# Designing a nanobody against holo-[acyl-carrier-protein] synthase

The target is a bacterial holo-[acyl-carrier-protein] synthase.

Target sequence: MIEAVGVDIADVERIRKALDRWGDRFVERTFSRRESEYCRKHRDEAVRFAARFAAKEAFVKCMGSARGIPWNEIELVNDRSGKPRIELSETIRAKLQSRKVRRVHVSVSHTAHHAVAFVVFET

Starting nanobody, numbered sequentially along its chain: QVQLQESGGGLVQAGGSLRLSCAASGTFFGFIEMGWYRQAPGKERELVAGILDEELTEYADSVKSRFTISRDNAKNTVYLQMNSLKPEDTAVYYCAAEKVSKADLTYWGQGTQVTVSS

Predicted starting complex, target first:
């Protein structure tokens, strides 16, 4: 059963401006080390950061609140086939278990200008 | 819709202090950049201090070490502690909020007057 859905669109240029303005402090607060290392291997890192930001925003929308949720503990990672998935800390997984959410699905797409992510909580 | 309400402005002698508050209401999702801007008569509005979350801050060079921005996420309120005030700090002070990932979505308060007398 679908328990929640969330969608978000991130503007790549706004993410680039945030990266420039706040630097590594923003990256460390918002993204895991695994995420930032992946993004920075690519020539246009802002697109990859924007995709991950959109996924985190969509996830937070499924939660219904950003309160008490460290954003760098919501990880967007790719499996070996390149398919994106969300990995969560134990603390966030416990919150999902209390809502009887057993699976979290994600889909991501982007252009040079925007990234979109769609997240589904399944019981 | 996001609404911002400033308070704490007024008249103060040079060398004095004021604390501005900006209470935010409405629905916020995601990271929000918040800050204080000021506009003196005949001048352009300029950034005074910015904050992202509760820890990431920046300041205009003219106010560094004298002003401190802080944020209480539980109260949805941003503060500007202004110490060692100078007559050149006289301006209307505006609170602003902008989502990190969204272009052209800046919300402004109505402004609060700060007047620093010699």
């Amino acid at each position: 059963m679908i328990e929640a859905v969330g969608v978000d669109i991130a503007d790549v240029e706004r993410i680039r401006k945030a990266l420039d303005r706040w630097g590594d402090r923003f990256v460390e607060r918002t993204f895991s080390r695994r995420e930032s290392e992946y993004c920075r291997k690519h020539r246009d890192e802002a697109v990859r950061f924007a995709a991950r930001f959109a996924a985190k925003e969509a996830f937070v929308k499924c939660m219904g609140s950003a309160r008490g949720i460290p954003w760098n503990e919501i990880e967007l990672v790719n499996d070996r086939s390149g398919k994106p998935r969300i990995e969560l800390s134990e603390t966030i997984r416990a919150k999902l278990q209390s809502r009887k959410v057993r699976r979290v699905h994600v889909s991501v797409s982007h252009t040079a200008h925007h990234a979109v992510a769609f997240v589904v909580f399944e019981t | 819709q996001v609404q911002l309400q400033e308070s704490g402005g007024g008249l103060v002698q040079a060398g004095g202090s004021l604390r501005l508050s900006c209470a935010a209401s409405g629905t916020f999702f995601g990271f929000i950049e918040m800050g204080w801007y000021r506009q003196a008569p005949g001048k352009e509005r300029e950034l005074v201090a910015g904050i992202l979350d509760e820890e990431l801050t920046e300041y205009a060079d003219s106010v560094k070490s004298r002003f401190t921005i802080s944020r209480d996420n539980a109260k949805n309120t941003v503060y500007l502690q202004m110490n060692s005030l100078k007559p050149e700090d006289t301006a209307v002070y505006y609170c602003a909020a902008e989502k990190v990932s969204k272009a052209d979505l800046t919300y402004w308060g109505q402004g609060t007057q700060v007047t620093v007398s010699s």

All structures and binding changes described here are computer predictions, not laboratory measurements.

## The loops and the target's arginines

If the starting nanobody, our first reference, acquires Gly30Asp/Asp53Lys/Glu98Tyr, which way is binding predicted to move? Sharply downward, with no reliable bound structure. In the reference, binder Asp53 and Glu98 form salt bridges with target Arg29 and Arg14, respectively. Removing both acids while adding a charge near target Glu57 plausibly spoils the electrostatic match.

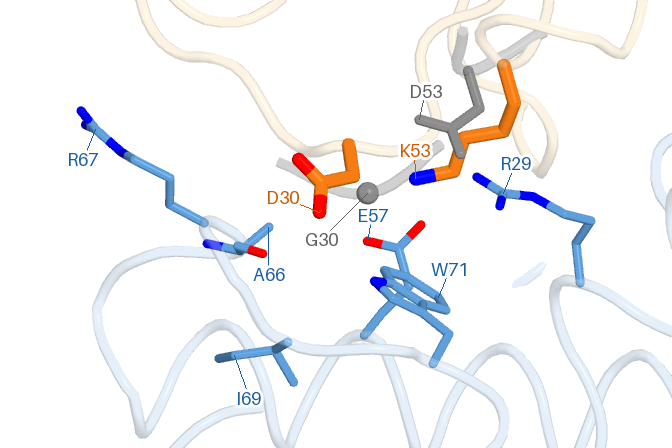
Gly30Asp and Asp53Lys are overlaid on the reference pose near target Arg29, Glu57 and Trp71, with old side chains gray, new ones orange and target residues blue. Each close-up shows one of several predicted models, with close polar atoms joined by dashes; the discussion ignores those that don't recur across predictions.

Is Phe29His/Ile51Tyr/Val100Tyr expected to enhance or reduce affinity? To reduce it greatly, leaving the pose uncertain. Binder Val100 in CDR3 normally nestles against target Phe26 and Phe53, where tyrosine may be too large. The variant also alters binder Phe29, which rests on target Lys61, and Ile51, so the cause is not isolated.

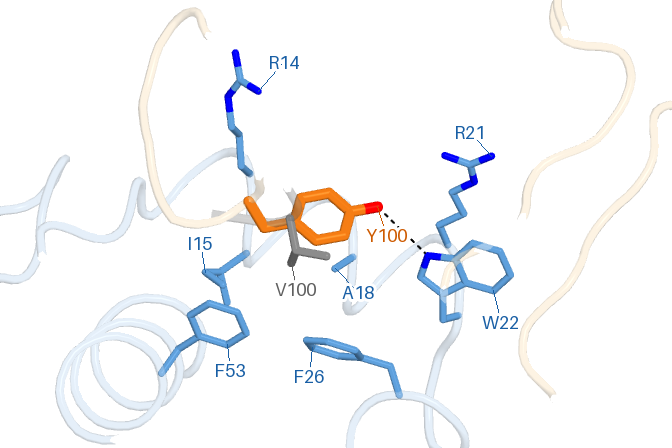
Val100Tyr is shown with target Arg14, Ile15, Phe26 and Phe53.

## CDR2 and the helical face

Is the Asp53Gly/Glu55Gly/Leu56Ile variant predicted to bind more tightly than the reference? No, less tightly. Both binder acids pair with target Arg29, and glycine can preserve neither salt bridge. Binder Ile56 reaches Arg29 while giving up target Phe26, but a nonpolar contact probably cannot make up for the lost charges.

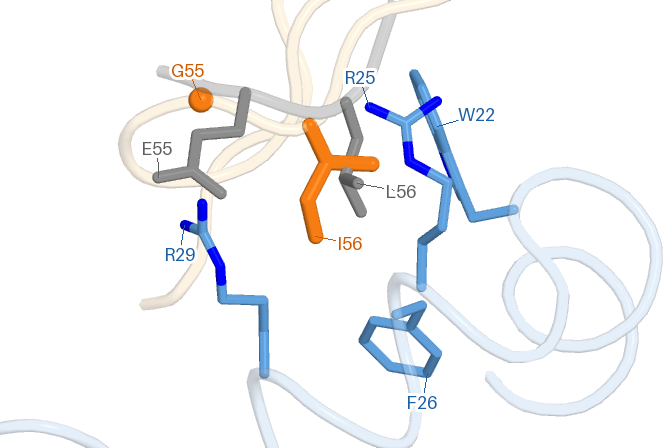
Leu56Ile and Glu55Gly are shown with target Trp22, Arg25, Phe26 and Arg29.

True or false: Leu56Ile/Ala103Ser would favor binding in the model? False; it is about unchanged, and the reference stays. Binder Ser103 adds a hydrogen bond to target Asp11 and touches Arg14, while Ile56 again loses target Phe26. Because isoleucine is tolerated here, the glycines look the likelier cause of the previous decline.

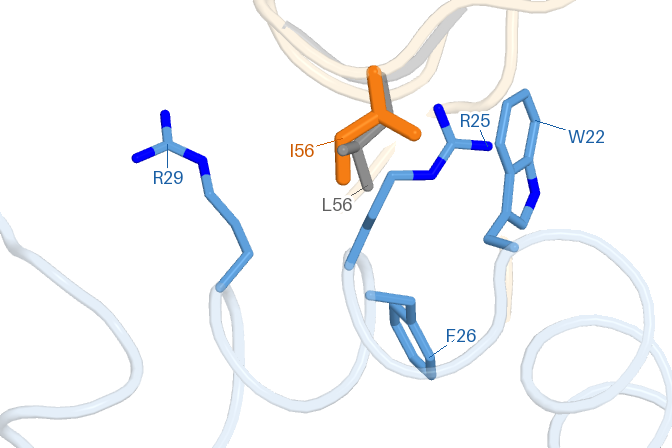
Leu56Ile is shown with target Trp22, Arg25, Phe26 and Arg29.

Would the prediction call Glu58Asp/Lys99Arg/Ala103Ser beneficial, detrimental or neutral? Beneficial, and this variant becomes the reference. The shorter binder Asp58 keeps the salt bridge to target Arg21, and Arg99 keeps a backbone hydrogen bond to target Arg14. Binder Ser103 bonds to target Asp11, and Lys102 gains a salt bridge to target Glu57. Serine brought no net gain alongside Ile56, so the other replacements may well contribute.

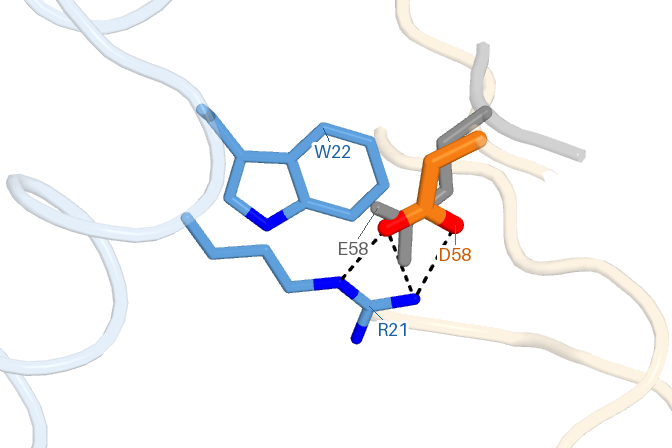
Glu58Asp is shown with target Arg21 and Trp22.

Suppose the reference takes on Gly50Gln/Ile51Val/Leu52Met: where does predicted binding go? Downward. Binder Met52 touches target Trp22 and Phe26 as leucine does, and Val51 loses only a marginal contact. Gln50 gains a hydrogen bond to target Arg21, but binder Glu33 loses its salt bridge to that arginine. A side chain at position 50 may disturb the existing pairing.

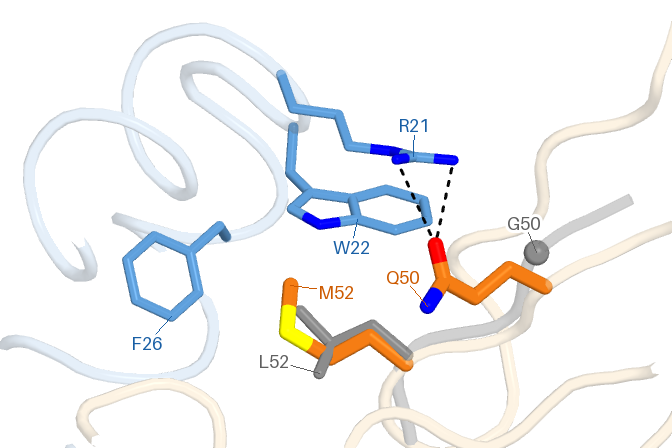
Leu52Met and Gly50Gln are shown with target Arg21, Trp22 and Phe26.

## CDR1 and CDR3, from the aromatic patch to the strand

Should we expect Glu33Tyr/Ser101Lys to raise or lower affinity? To lower it severely, with no dependable pose. Binder Glu33 engages target Arg14, Arg21 and Trp22, and tyrosine cannot supply its charge. Binder Ser101 sits against target Ala10, Ile15 and Phe53, with a backbone bond to Asp11, where a long lysine may not fit.

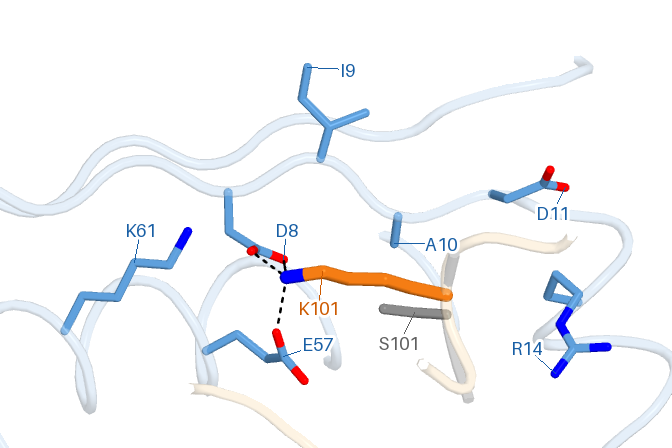
Ser101Lys is shown with target Asp8, Ala10, Asp11, Arg14 and Glu57.

Does Phe29Asp/Asp53Leu/Val100Ala bind more tightly in the model? No, far less tightly, and its placement is unresolved. Binder Phe29 covers target Val60 and Lys61, Val100 meets target Phe26 and Phe53, and Asp53 pairs with target Arg29. Stripping nonpolar surface from CDR1 and CDR3 while removing a salt bridge probably costs too much at once.

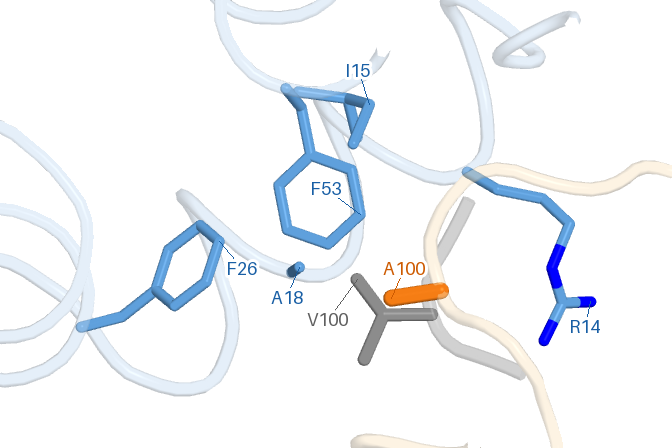
Val100Ala is shown with target Ile15, Ala18, Phe26 and Phe53.

Is it true that Phe31Ile/Leu56Ile/Ser101Gly is predicted to favor binding? True, and all three replacements enter the reference. Binder Ile31 retains target Phe53 and Trp71, Ile56 retains Trp22 and Arg25, and Gly101 keeps only the backbone bond to Asp11. Each touches less than its predecessor. Binder Glu98 gains a salt bridge to target Lys17, while Glu33 and Arg99 lose bonds to target Arg14. Smaller side chains may let the loops seat better, though the contacts do not establish this.

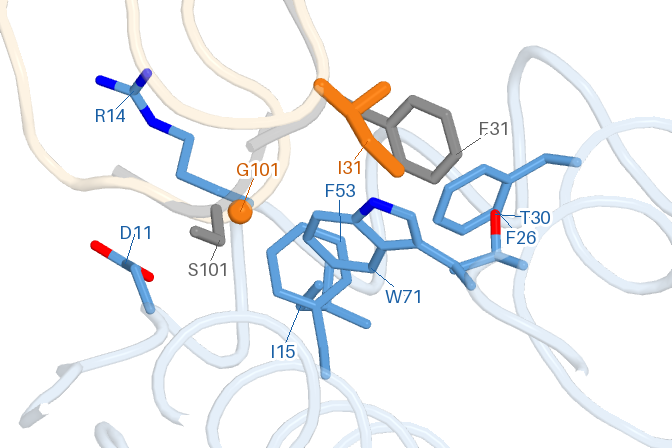
Ser101Gly and Phe31Ile are shown with target Asp11, Ile15, Phe53 and Trp71.

## The rim of the interface

Which word fits the predicted effect of Phe28Leu/Asp104Glu: beneficial, detrimental or neutral? Beneficial, so both carry forward. Binder position 28 makes no lasting target contact before or after, and either acid at 104 only grazes target Arg14. The contacts do not explain the gain.

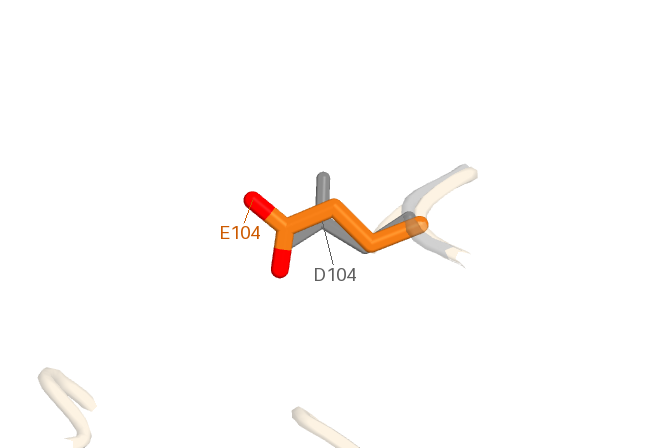
Asp104Glu is shown with no target residue near enough to draw.

## Around the target's aromatic residues

Were the reference to gain Gly30Trp/Leu52Gln, which direction would modelled binding take? Steeply downward, without a trustworthy pose. Binder Gly30 lies at the edge of target Glu57 and Trp71, where an indole ring might crowd the surface or distort CDR1. Glutamine also puts a polar group where binder Leu52 meets the rings of target Trp22 and Phe26.

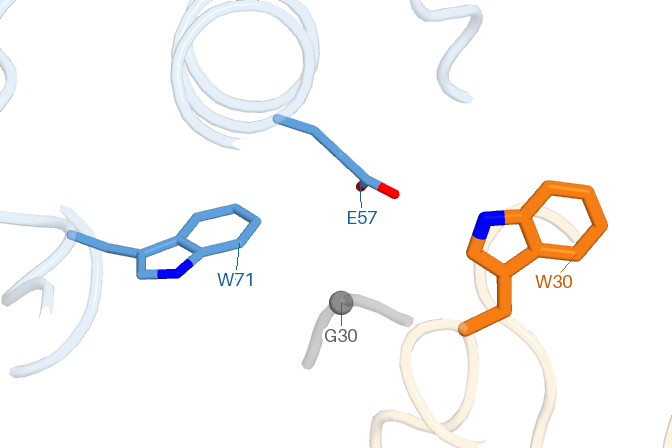
Gly30Trp is overlaid on the reference pose beside target Glu57 and Trp71.

Is Thr57Val/Val100Asp/Gly101Glu expected to strengthen or weaken binding? To weaken it greatly; no clear pose emerges. Binder Thr57 bonds to target Arg25 through its backbone, which valine could in principle preserve. The acids are the stronger suspects, since one faces target Phe26 and Phe53 and the other adds bulk and like charge beside target Asp11.

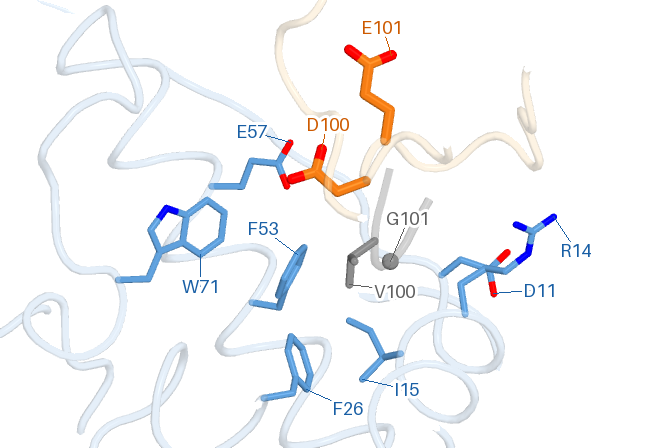
Val100Asp and Gly101Glu are overlaid on the reference pose among target Asp11, Arg14, Phe26 and Phe53.

Would Gly50Ile/Ile51Leu/Asp58Glu be predicted to hold the target more tightly? No, much less tightly. Binder Ile50 now presses against target Arg21 and Trp22, while Leu51 stays peripheral. Both binder Glu33 and Glu58 lack salt bridges to Arg21 in this variant. Glutamate at 58 makes that bridge in the starting design, so crowding by Ile50 is the more plausible explanation.

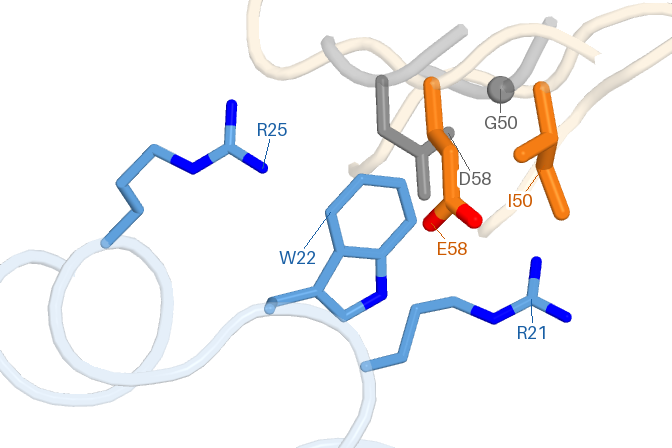
Asp58Glu and Gly50Ile are shown with target Arg21, Trp22 and Arg25.

True or false: Leu52Ile/Ser103Gly is predicted to help binding? False; it hurts greatly, and the model cannot place the nanobody with assurance. Glycine removes binder Ser103's hydroxyl bond to target Asp11, though the starting alanine manages without it. Isoleucine branches closer to the backbone than leucine and may fit target Trp22 and Phe26 poorly. Added flexibility in CDR3 could also contribute.

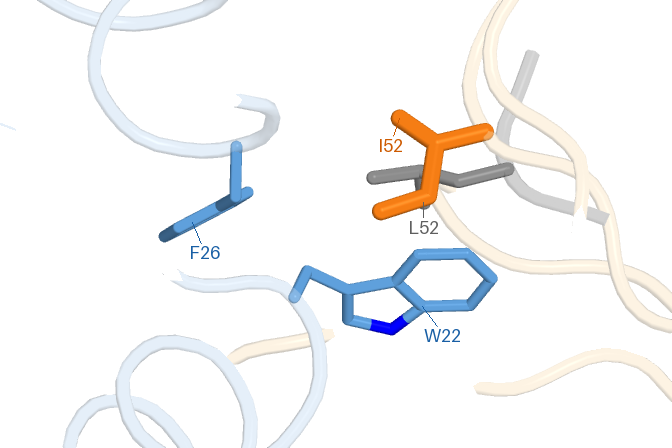
Leu52Ile is shown with target Trp22 and Phe26.

Is the expected effect of Ile32Val/Asp53Tyr beneficial, detrimental or neutral? Beneficial, making this the new reference. Binder Tyr53 gives up the salt bridge to target Arg29, but lies against Arg29 and Trp71 and hydrogen-bonds to Thr30. Binder Glu55 still supplies a charge partner for that arginine. Position 32 has no persistent target contact, so tyrosine is the likelier contributor: it offers a ring and hydroxyl that lysine, glycine and leucine lack.

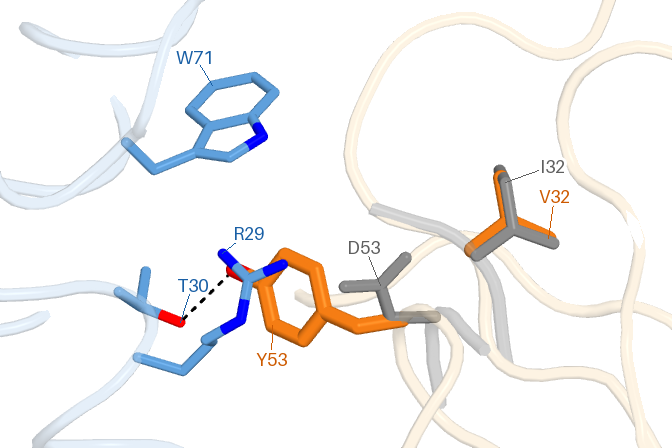
Asp53Tyr and Ile32Val are shown with target Arg29, Thr30 and Trp71.

If the reference now acquires Ile31Trp/Tyr53Glu, where is binding expected to head? Far downward. Binder Glu53 forms a salt bridge to target Arg29 but loses Thr30 and Trp71, and binder Glu55 loses its own bridge. The larger Trp31 reaches target Arg29 as well as Phe53 and Trp71. It may crowd this corner, while the new acid merely takes over an existing pairing.

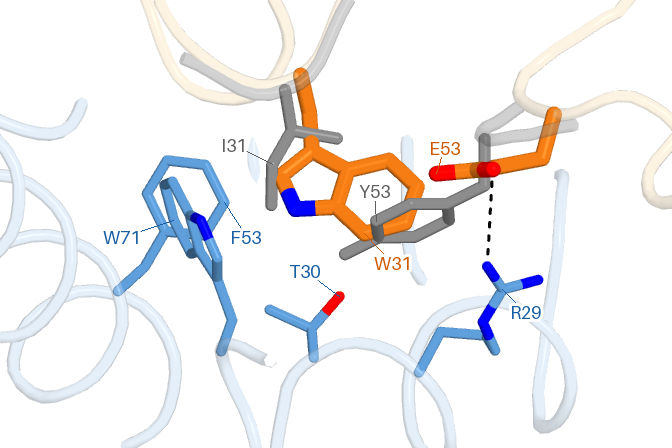
Ile31Trp and Tyr53Glu are shown with target Arg29, Thr30, Phe53 and Trp71.

## CDR2 and CDR3 among the target's charges

Is Gly50Ile/Glu55Tyr expected to improve or reduce affinity? To reduce it. Binder Tyr55 only brushes target Arg25 and Arg29, although binder Glu54 takes over the salt bridge to Arg29. Ile50 contacts target Trp22, and binder Asp58 loses its bridge to target Arg21. Every variant that fills position 50 disrupts a pairing with Arg21, suggesting that this space is best left open.

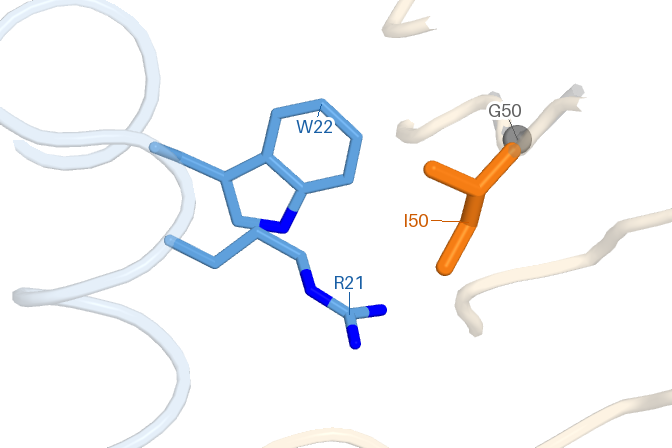
Gly50Ile is shown with target Arg21 and Trp22.

Is the Leu52Arg/Lys102Phe variant computed to bind more tightly than the reference? No, far less tightly, with no settled pose. Binder Lys102 forms salt bridges with target Asp8 and Glu57 and bonds to the backbone of Ile9, none of which a phenyl ring can do. Arginine at binder position 52 also brings positive charge to an aromatic patch already bordered by target arginines.

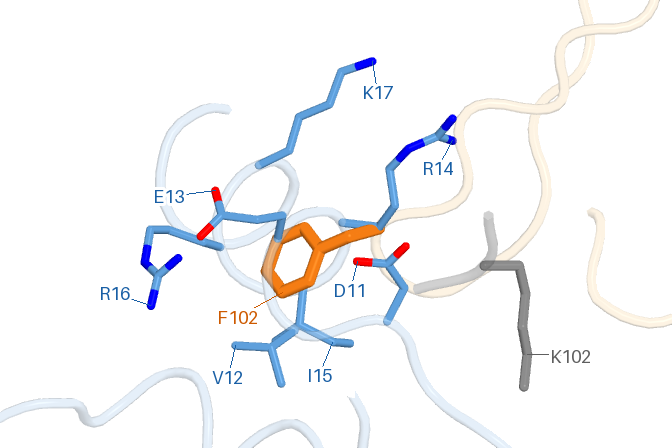
Lys102Phe is overlaid on the reference pose near target Asp11, Glu13, Arg14 and Lys17.

## What this target asks of a binder

The best design overall is the reference established by Ile32Val/Asp53Tyr, which also carries Phe28Leu/Phe31Ile/Leu56Ile/Glu58Asp/Lys99Arg/Ser101Gly/Ala103Ser/Asp104Glu. Its predicted binding is much better than that of the start, and its interface is modelled with confidence.

Final sequence: QVQLQESGGGLVQAGGSLRLSCAASGTLFGIVEMGWYRQAPGKERELVAGILYEEITDYADSVKSRFTISRDNAKNTVYLQMNSLKPEDTAVYYCAAERVGKSELTYWGQGTQVTVSS

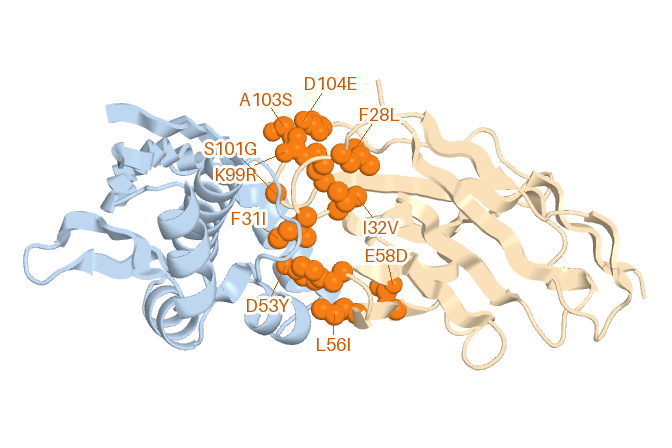
The final complex is shown with the target pale blue, the binder pale orange and the side chains that differ from the start as orange spheres.

The predictions favor moderately sized nonpolar side chains against the target's aromatic residues: binder Leu52 on Trp22 and Phe26, Val100 on Phe26 and Phe53, Ile31 on Phe53 and Trp71, and isoleucine or leucine at 56 on Trp22 and Arg25. Larger rings suit binder Phe29, over target Val60 and Lys61, and Tyr53, which spans target Arg29, Thr30 and Trp71.

Around this core, they favor complementary charges. Binder Glu33 and Asp58 pair with target Arg21, Glu55 with Arg29, and Glu98 with Arg14 and Lys17. Binder Lys102 meets target Asp8 and Glu57, and Arg99 also reaches Glu57. Small residues at binder positions 101 and 103 hydrogen-bond to target Asp11.

The predictions argue against replacing binder Gly30 or Gly50, putting long charged side chains at 101, changing Leu52 or Val100, and removing a charge without offering another good contact. Because every variant combines replacements, these preferences are inferences from recurring patterns, and whether any of the designs really binds remains unknown.